Target, D-xylose 1-dehydrogenase from Pseudomonadota: MPQAAYATYPSLNGRTVFITGGASGIGATFVDTFHAQGCKVAFVDLDEAAGQALAAKLGAATAWFRRCDVTDADALQAAIKDAAAALGPITVLINNVANDTRQVAAEVTPEAWRKGLAVNLDPTFIASTTVYPIMKAAGGGAIVNLSSINSILTPGELPTYSAAKGAIDSLSKSLARAWGVDHIRVNALSPGWVITPRQLELWLTPEAEADWEKLTALKDRIMPDDIARAALFLAADDSRMMTGQNMIVDAGRT

Starting binder, a nanobody (VHH): QVQLVESGGGLVQAGGSLRLSCAASGRGLEVYAAGWFRQAPGKEREFVAVVMWGTGETDYAHSVKGRFTISRDNAKNTVYLQMNSLKPEDTAVYYCAVLARTEGSRIRPYWGQGTQVTVSS

The two are predicted to dock like this:
Amino acid sequence: MPQAAYATYPSLNGRTVFITGGASGIGATFVDTFHAQGCKVAFVDLDEAAGQALAAKLGAATAWFRRCDVTDADALQAAIKDAAAALGPITVLINNVANDTRQVAAEVTPEAWRKGLAVNLDPTFIASTTVYPIMKAAGGGAIVNLSSINSILTPGELPTYSAAKGAIDSLSKSLARAWGVDHIRVNALSPGWVITPRQLELWLTPEAEADWEKLTALKDRIMPDDIARAALFLAADDSRMMTGQNMIVDAGRT
Amino acid sequence: QVQLVESGGGLVQAGGSLRLSCAASGRGLEVYAAGWFRQAPGKEREFVAVVMWGTGETDYAHSVKGRFTISRDNAKNTVYLQMNSLKPEDTAVYYCAVLARTEGSRIRPYWGQGTQVTVSS
Repeated sequence: MPQAAYATYPSLNGRTVFITGGASGIGATFVDTFHAQGCKVAFVDLDEAAGQALAAKLGAATAWFRRCDVTDADALQAAIKDAAAALGPITVLINNVANDTRQVAAEVTPEAWRKGLAVNLDPTFIASTTVYPIMKAAGGGAIVNLSSINSILTPGELPTYSAAKGAIDSLSKSLARAWGVDHIRVNALSPGWVITPRQLELWLTPEAEADWEKLTALKDRIMPDDIARAALFLAADDSRMMTGQNMIVDAGRT
Repeated sequence: QVQLVESGGGLVQAGGSLRLSCAASGRGLEVYAAGWFRQAPGKEREFVAVVMWGTGETDYAHSVKGRFTISRDNAKNTVYLQMNSLKPEDTAVYYCAVLARTEGSRIRPYWGQGTQVTVSS
């Protein structure tokens, strides 16, 4: 591919961004992409080795990492507060952690259901309410909540995940309405099928190739960079009048 | 057109090592990811390992974690699979897969013809 000329956002320069799930996949691309725009980037992940390596690559003055299980509310809240102490007030929050493990709907126990929500939904609310006083004191901020087109398509093998993502869509709108007076924008970002290492096992089949050809309008594959560029726009001042929305990046699938 | 040249297969005793290579070429080639899959007789093709070209991020099948290492050389558009502590169960045809684009085309998977790995006891 020829080198494309993609937007830069001066309003992001110097801002502190907190990202959950930043050591791999789409999350690691968020970390790299926001850092490349001049942001100071704080991130958490369960993968300590990958997270430490990424932070070291970016440099301690502008990158901060902590191993954190986001289902541990106290640990997540502490990580957010400590990141703000280290890098300055967090004015961008990217809620990205998710687990889309397939399920047989009739076999999902109440315990498995609660565990799925604890991973896929609760951290978005906990992180958002933890950064709220920080953003309010800073004069505003932007929250980007990773949803999924599966909140719309609702495939039968993803009942817990789809429910959580539908809740994220609704929660984003609710928080946008509650916090607009404090100049805090809250938007959902819904990717389609994105090429990551975890997803390549599932889609490198003739059936998946045929489905992509049949079901999308844009025939190129969605790369993590495509999602990261949308997140930049949602965080930047260029989207200052956009809140409570769900930006879908899915090659026309939905 | 993308061409994939696989090498490094063969016969090895259990506990031994082999290194597979897969070099991709094509006009205006941009590689996005590469990986290895394998197919034993009478079984479905299964995932072995993958590496993302830009970030170097990897993933492995559970059955090979800790024994196999995938790597890439971006300048040569080449992906490698270092296979250590080989077991008879690793006997299969190993296929290179490359997710890539050439000039004027879309991103799509390309498959090698496969190389045989046989692990004797």

The site combines helical target residues, including Pro197, Leu200, Glu201, Glu209 and Glu213, with loop residues such as Ile195, Leu204, Lys219, Asp220 and Met223. Numbering runs sequentially along each chain, without an antibody scheme.

All structures and binding outcomes here are computed predictions, and none has been measured. Each step swaps binder residues in the reference, the best design so far, and is compared with it.

## Step 1: Positions 106 and 109

Q: What do tryptophan in place of Arg106 and alanine in place of Pro109 do in CDR3?

A: The modelled interaction gets stronger. Arg106 forms salt bridges with target Glu209 and Glu213, whereas tryptophan lies against target Lys219 and Asp220. Ala109 trades proline's packing for a backbone hydrogen bond to Glu209, and binder Ile107 gains contact with target Arg221. Either swap could be responsible, and both enter the reference.

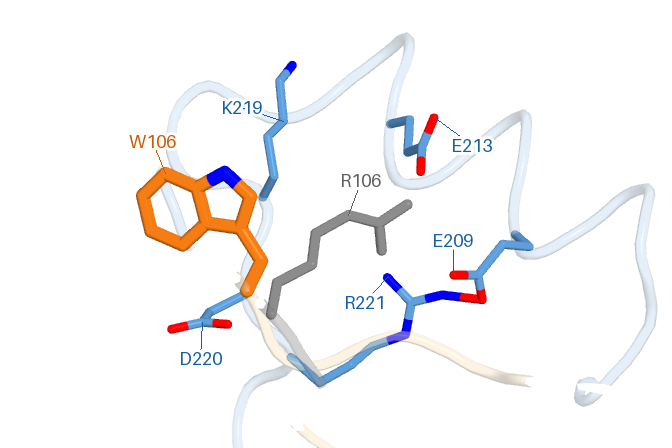
Tryptophan in place of Arg106 near target Glu209, Glu213, Lys219 and Asp220, with the old side chain gray, the new orange and target residues blue. Only one of the repeated predictions is pictured each time, with dashes for its possible hydrogen bonds; the text counts only contacts that most of the models share.

## Step 2: Position 52

Q: How does isoleucine in place of Met52 fare in CDR2?

A: It is predicted to impair binding. Methionine rests on target Ile195 and Pro197; isoleucine keeps Pro197 but touches Thr196 instead of Ile195. A longer, unbranched chain probably reaches across this patch better. Met52 stays.

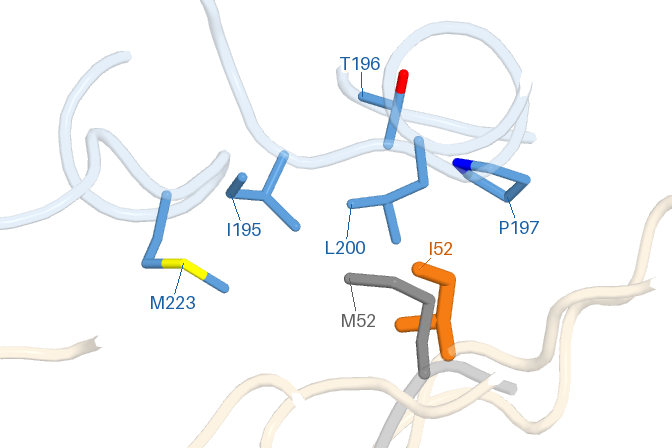
Isoleucine in place of Met52, with target Ile195, Thr196 and Pro197.

## Step 3: Positions 33 and 104

Q: What follows from valine in place of Ala33 in CDR1 and tryptophan in place of Gly104 in CDR3?

A: The variant is inferior by the score. Valine presses on target Leu200, which alanine only grazes, and binder Asp59 gains contact with target Pro197. Tryptophan finds no lasting partner, losing glycine's faint touch on target Met1. The cost cannot be assigned to either swap, and neither is kept.

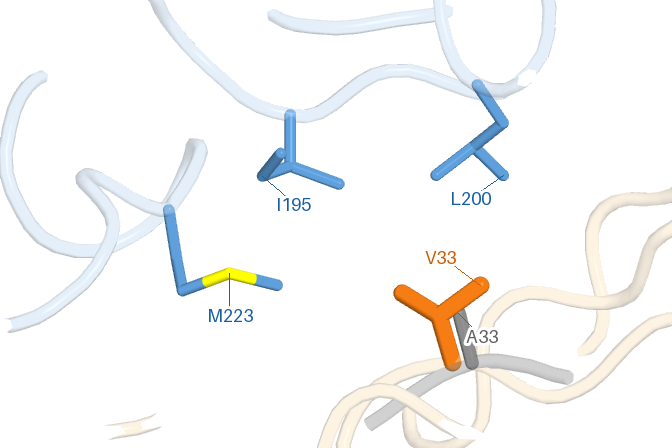
Valine in place of Ala33, with target Ile195, Leu200 and Met223.

## Step 4: Positions 104 and 108

Q: What about alanine in place of Gly104 and isoleucine in place of Arg108, both in CDR3?

A: This design is expected to be a weaker binder. Neither new side chain holds on to the target. Arg108's salt bridge to target Glu213 disappears, as does binder Ile107's packing against target Asp220. Lost charge pairing or a stiffer loop could be the cause. The reference stands.

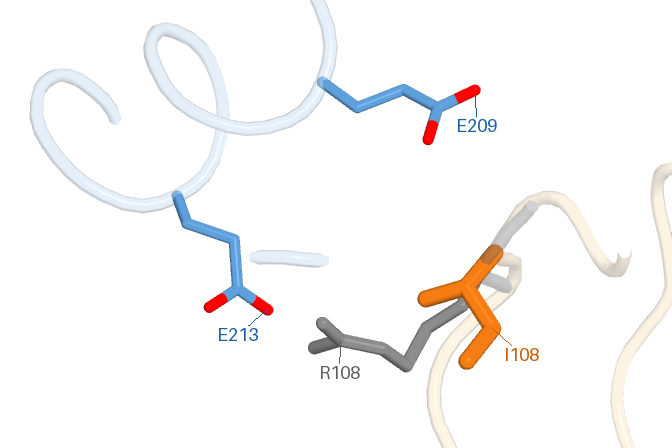
Isoleucine in place of Arg108, with target Glu209 and Glu213.

## Step 5: Position 33

Q: What does isoleucine in place of Ala33 do by itself?

A: It is predicted to destabilize the complex. Isoleucine meets target Ile195 and Leu200, where alanine merely brushes Leu200, so the contacts alone do not explain the loss. The extra bulk may crowd neighbouring residues. Ala33 remains.

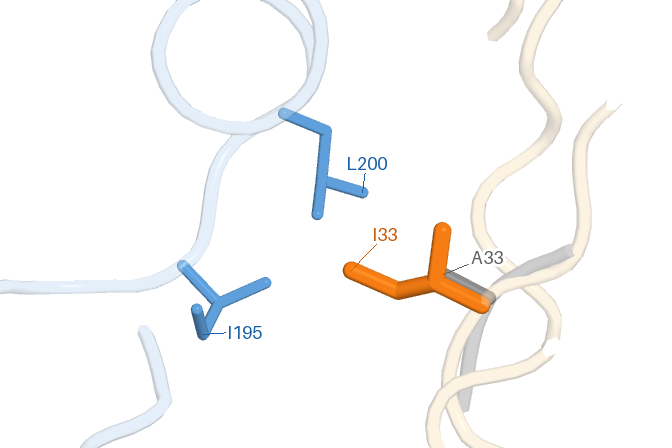
Isoleucine in place of Ala33, with target Ile195 and Leu200.

## Step 6: Position 59

Q: How does leucine in place of Asp59 affect the CDR2 interface?

A: It is predicted to improve binding. Aspartate holds a negative charge close to target Glu201, which is also negative. Leucine settles against Glu201 and target Pro197. Relief of repulsion and added nonpolar contact probably both help. Leu59 joins the reference.

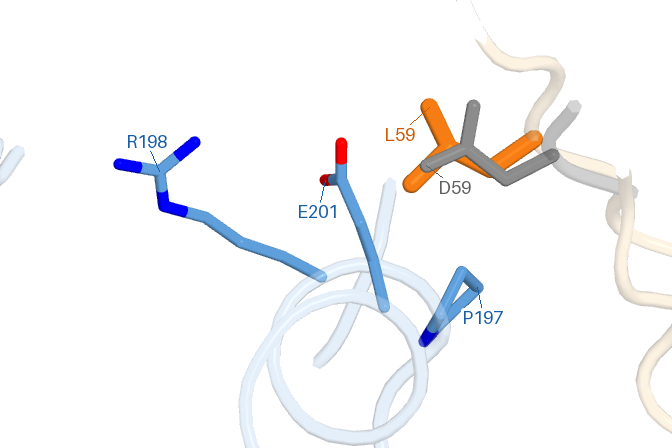
Leucine in place of Asp59, with target Pro197, Arg198 and Glu201.

## Step 7: Positions 33 and 106

Q: What comes of proline in place of Ala33 with phenylalanine in place of Trp106?

A: The modelled interaction gets weaker. Proline contacts target Leu200 and Met223, and phenylalanine keeps tryptophan's partners, target Lys219 and Asp220. Binder Ile107 gains target Met223, but binder Met52 loses target Ile195 and binder Ala109 loses its hydrogen bond to target Glu209. These scattered changes suggest a shifted fit, which either swap could cause. Both are dropped.

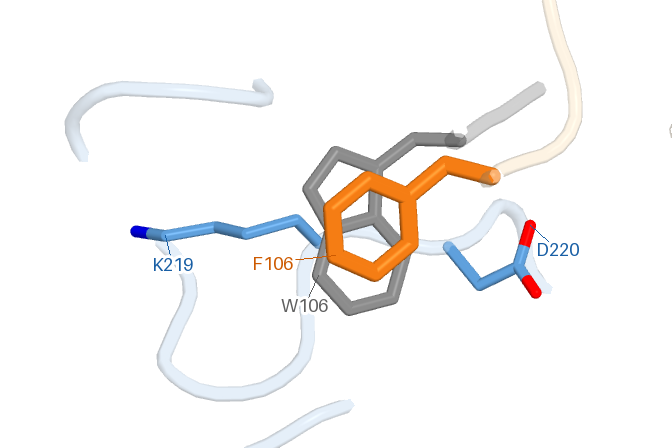
Phenylalanine in place of Trp106, with target Lys219 and Asp220.

## Step 8: Positions 59 and 106

Q: What happens with aspartate in place of Leu59 and arginine in place of Trp106?

A: The design is far inferior by the score. Asp59 gives up leucine's packing and again faces the like charge of target Glu201. Arg106 forms a salt bridge with target Glu213, but loses tryptophan's contact with target Asp220 and approaches the positive target Arg221. Step 6 implicates aspartate, and arginine may add to the cost. Leu59 and Trp106 stay.

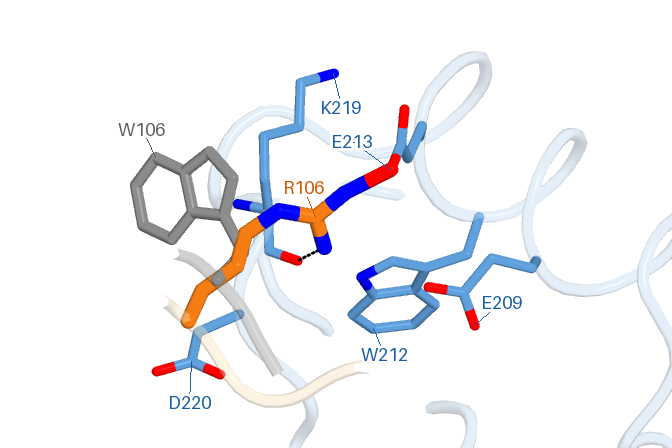
Arginine in place of Trp106, with target Glu209, Glu213, Lys219 and Asp220.

## Step 9: Positions 50 and 108

Q: How do methionine in place of Val50 in CDR2 and threonine in place of Arg108 fare?

A: Together they are predicted to destabilize the complex greatly. The variant has no reliable modelled placement, so its contacts cannot be read. In the reference, valine sits against target Pro197 and Leu200, while Arg108 only skims target Glu209 and Glu213. Crowding at position 50 is plausible but untested alone. Neither swap is kept.

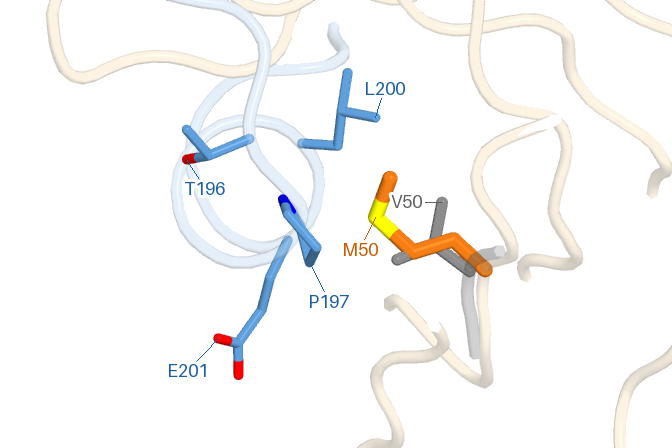
Methionine in place of Val50, laid onto the earlier design's pose, with target Pro197, Leu200 and Glu201.

## Step 10: Position 59

Q: What does serine in place of Leu59 do?

A: The result is expected to be a weaker binder. Serine hydrogen-bonds to target Glu201 but gives up leucine's packing against that residue and target Pro197. Since serine is also uncharged, leucine's advantage seems to include its nonpolar surface. Leu59 is retained.

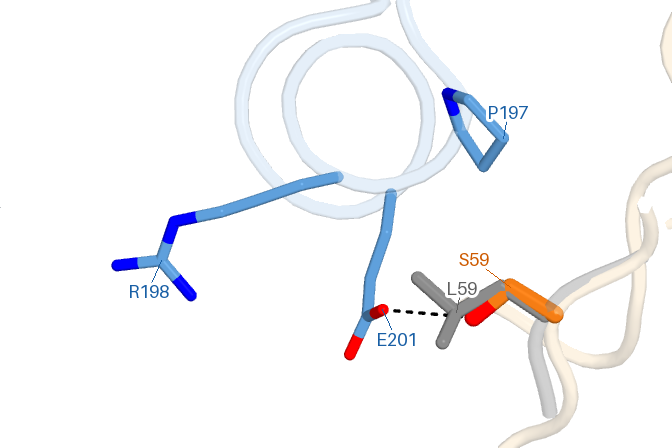
Serine in place of Leu59, with target Pro197, Arg198 and Glu201.

## Step 11: Position 32

Q: How does tryptophan in place of Tyr32 fare in CDR1?

A: It is predicted to impair binding. Both rings lie against target Met223, so the contacts offer no clear reason. The larger ring may simply fit less well. The reference is unchanged.

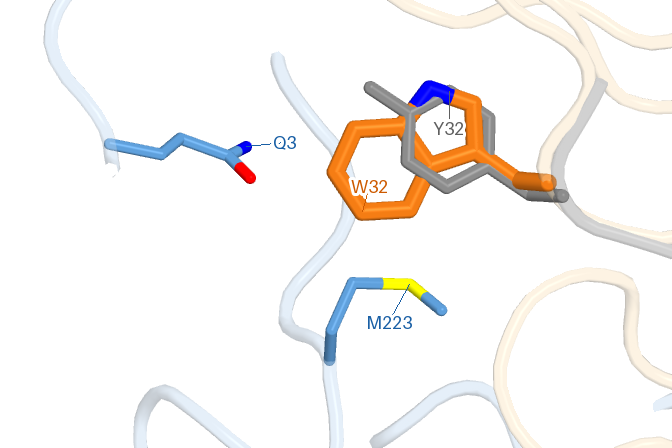
Tryptophan in place of Tyr32, with target Gln3 and Met223.

## Step 12: Positions 105 and 108

Q: What do threonine in place of Ser105 and leucine in place of Arg108 change in CDR3?

A: The design is about level by the score. Serine's light touch on target Asp220 vanishes, as do arginine's on target Glu209 and Glu213, and neither replacement makes lasting contact. Binder Ala109 also loses its hydrogen bond to Glu209. These contacts appear dispensable here, unless the swaps offset each other. The reference stands.

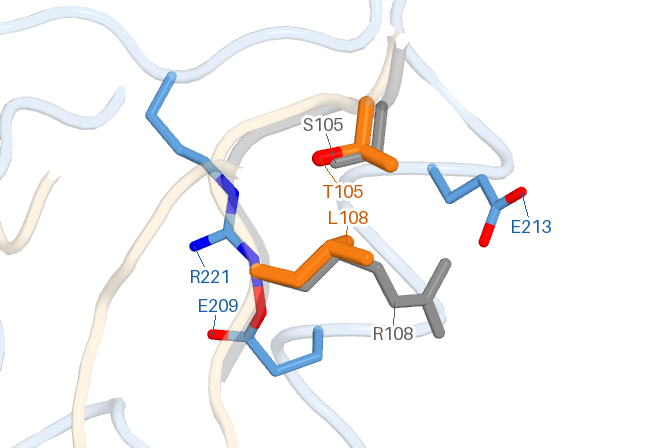
Leucine in place of Arg108 and threonine in place of Ser105, with target Glu209, Glu213 and Arg221.

## Step 13: Positions 32 and 58

Q: What results from phenylalanine in place of Tyr32 and asparagine in place of Thr58?

A: The pair is predicted to stabilize the complex. Phenylalanine keeps tyrosine's contact with target Met223, while position 58 in CDR2 has no steady partner before or after. The contacts do not explain the gain. A ring without a hydroxyl may suit methionine, but an indirect effect of asparagine is also possible. Both enter the reference.

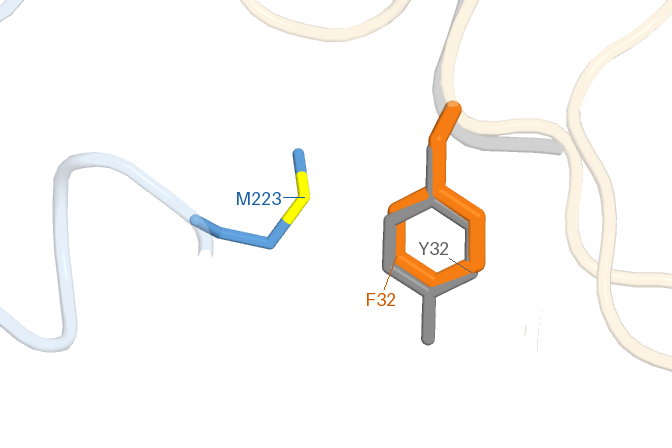
Phenylalanine in place of Tyr32, with target Met223.

## Step 14: Positions 28 and 32

Q: What about proline in place of Gly28 and asparagine in place of Phe32, both in CDR1?

A: The modelled interaction gets weaker. Binder position 28 has no lasting target contact either way, and asparagine only grazes target Met223, where phenylalanine sits firmly. Losing the ring is a likely cause, though proline could also reshape the loop. Both swaps are discarded.

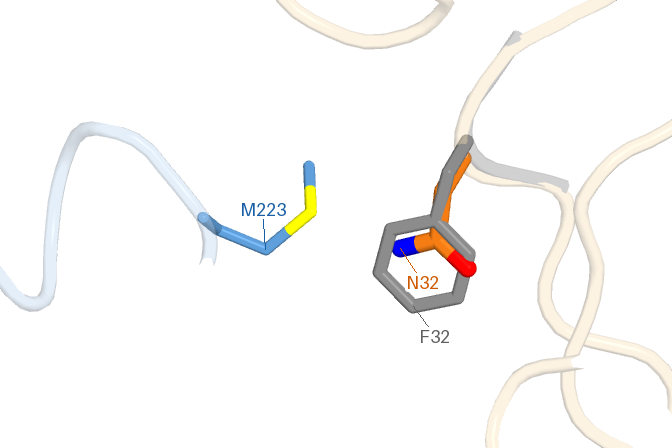
Asparagine in place of Phe32, with target Met223.

## Step 15: Positions 52 and 57

Q: How does CDR2 respond to valine in place of Met52 and asparagine in place of Glu57?

A: This variant is expected to be a much weaker binder. Of methionine's target partners, Ile195, Thr196 and Pro197, valine keeps only Pro197. Glutamate rests on target Ser24 and Pro197 and hydrogen-bonds to the backbone of target Gly25; asparagine loses that bond and only brushes the surface. Both replacements may be too short, though their shares are unknown. Neither is kept.

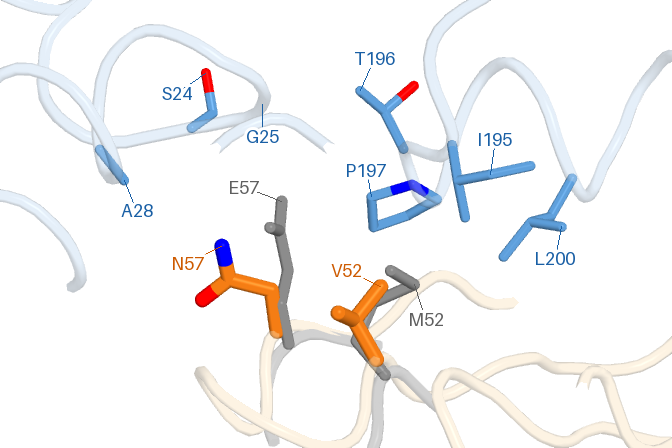
Valine in place of Met52 and asparagine in place of Glu57, with target Ser24, Gly25, Ile195, Thr196 and Pro197.

## Step 16: Positions 50 and 106

Q: What do phenylalanine in place of Val50 and tyrosine in place of Trp106 do?

A: They are predicted to impair binding severely. Phenylalanine keeps valine's contact with target Leu200 but exchanges target Pro197 for Leu204. Tyrosine, like tryptophan, meets target Lys219 and Asp220. As in step 9, position 50 may lack room for a larger side chain, but the second swap prevents a firm conclusion. Both are dropped.

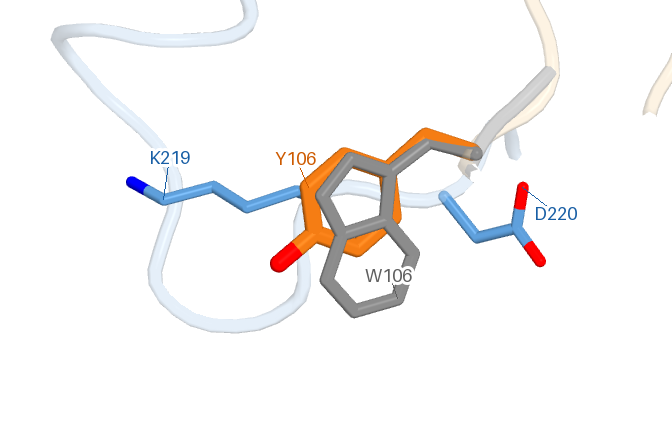
Tyrosine in place of Trp106, with target Lys219 and Asp220.

## What this target wants

The best design overall comes from step 13: QVQLVESGGGLVQAGGSLRLSCAASGRGLEVFAAGWFRQAPGKEREFVAVVMWGTGENLYAHSVKGRFTISRDNAKNTVYLQMNSLKPEDTAVYYCAVLARTEGSWIRAYWGQGTQVTVSS

It carries Phe32, Asn58, Leu59, Trp106 and Ala109. It is far superior to the start by the score, and its predicted interface is moderately confident.

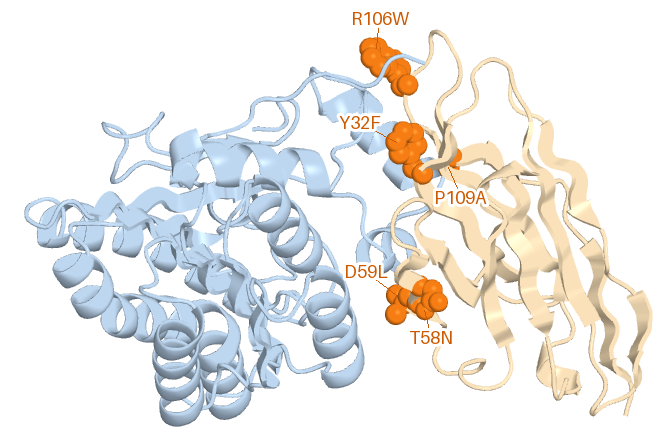
The final complex, target pale blue and binder pale orange, with side chains that differ from the start as orange spheres.

The predictions favor nonpolar cover around target Pro197: compact Val50, long Met52 reaching target Ile195, and Leu59 beside target Glu201. Single swaps support the last two. Binder Glu57 adds a hydrogen bond to the target's Gly25 backbone.

They also favor designs with Phe32 against target Met223 and Trp106 across target Lys219 and Asp220, although both arrive in paired swaps. Binder Arg101 and the Ile107 backbone engage Asp220 too, while Leu99 meets target Ile195. Framework Phe37 and Trp111 cover target Leu204, and Phe47 meets Glu201. Of these supporting residues, none is varied. Binder Arg108 pairs with target Glu213 but appears less essential.

The predictions argue against negative charge or a small polar group at binder position 59, shorter branched chains at 52, and tryptophan at 32. Every design that enlarges Ala33 or Val50 also fares worse, so extra bulk there is best avoided, even when it makes new contacts.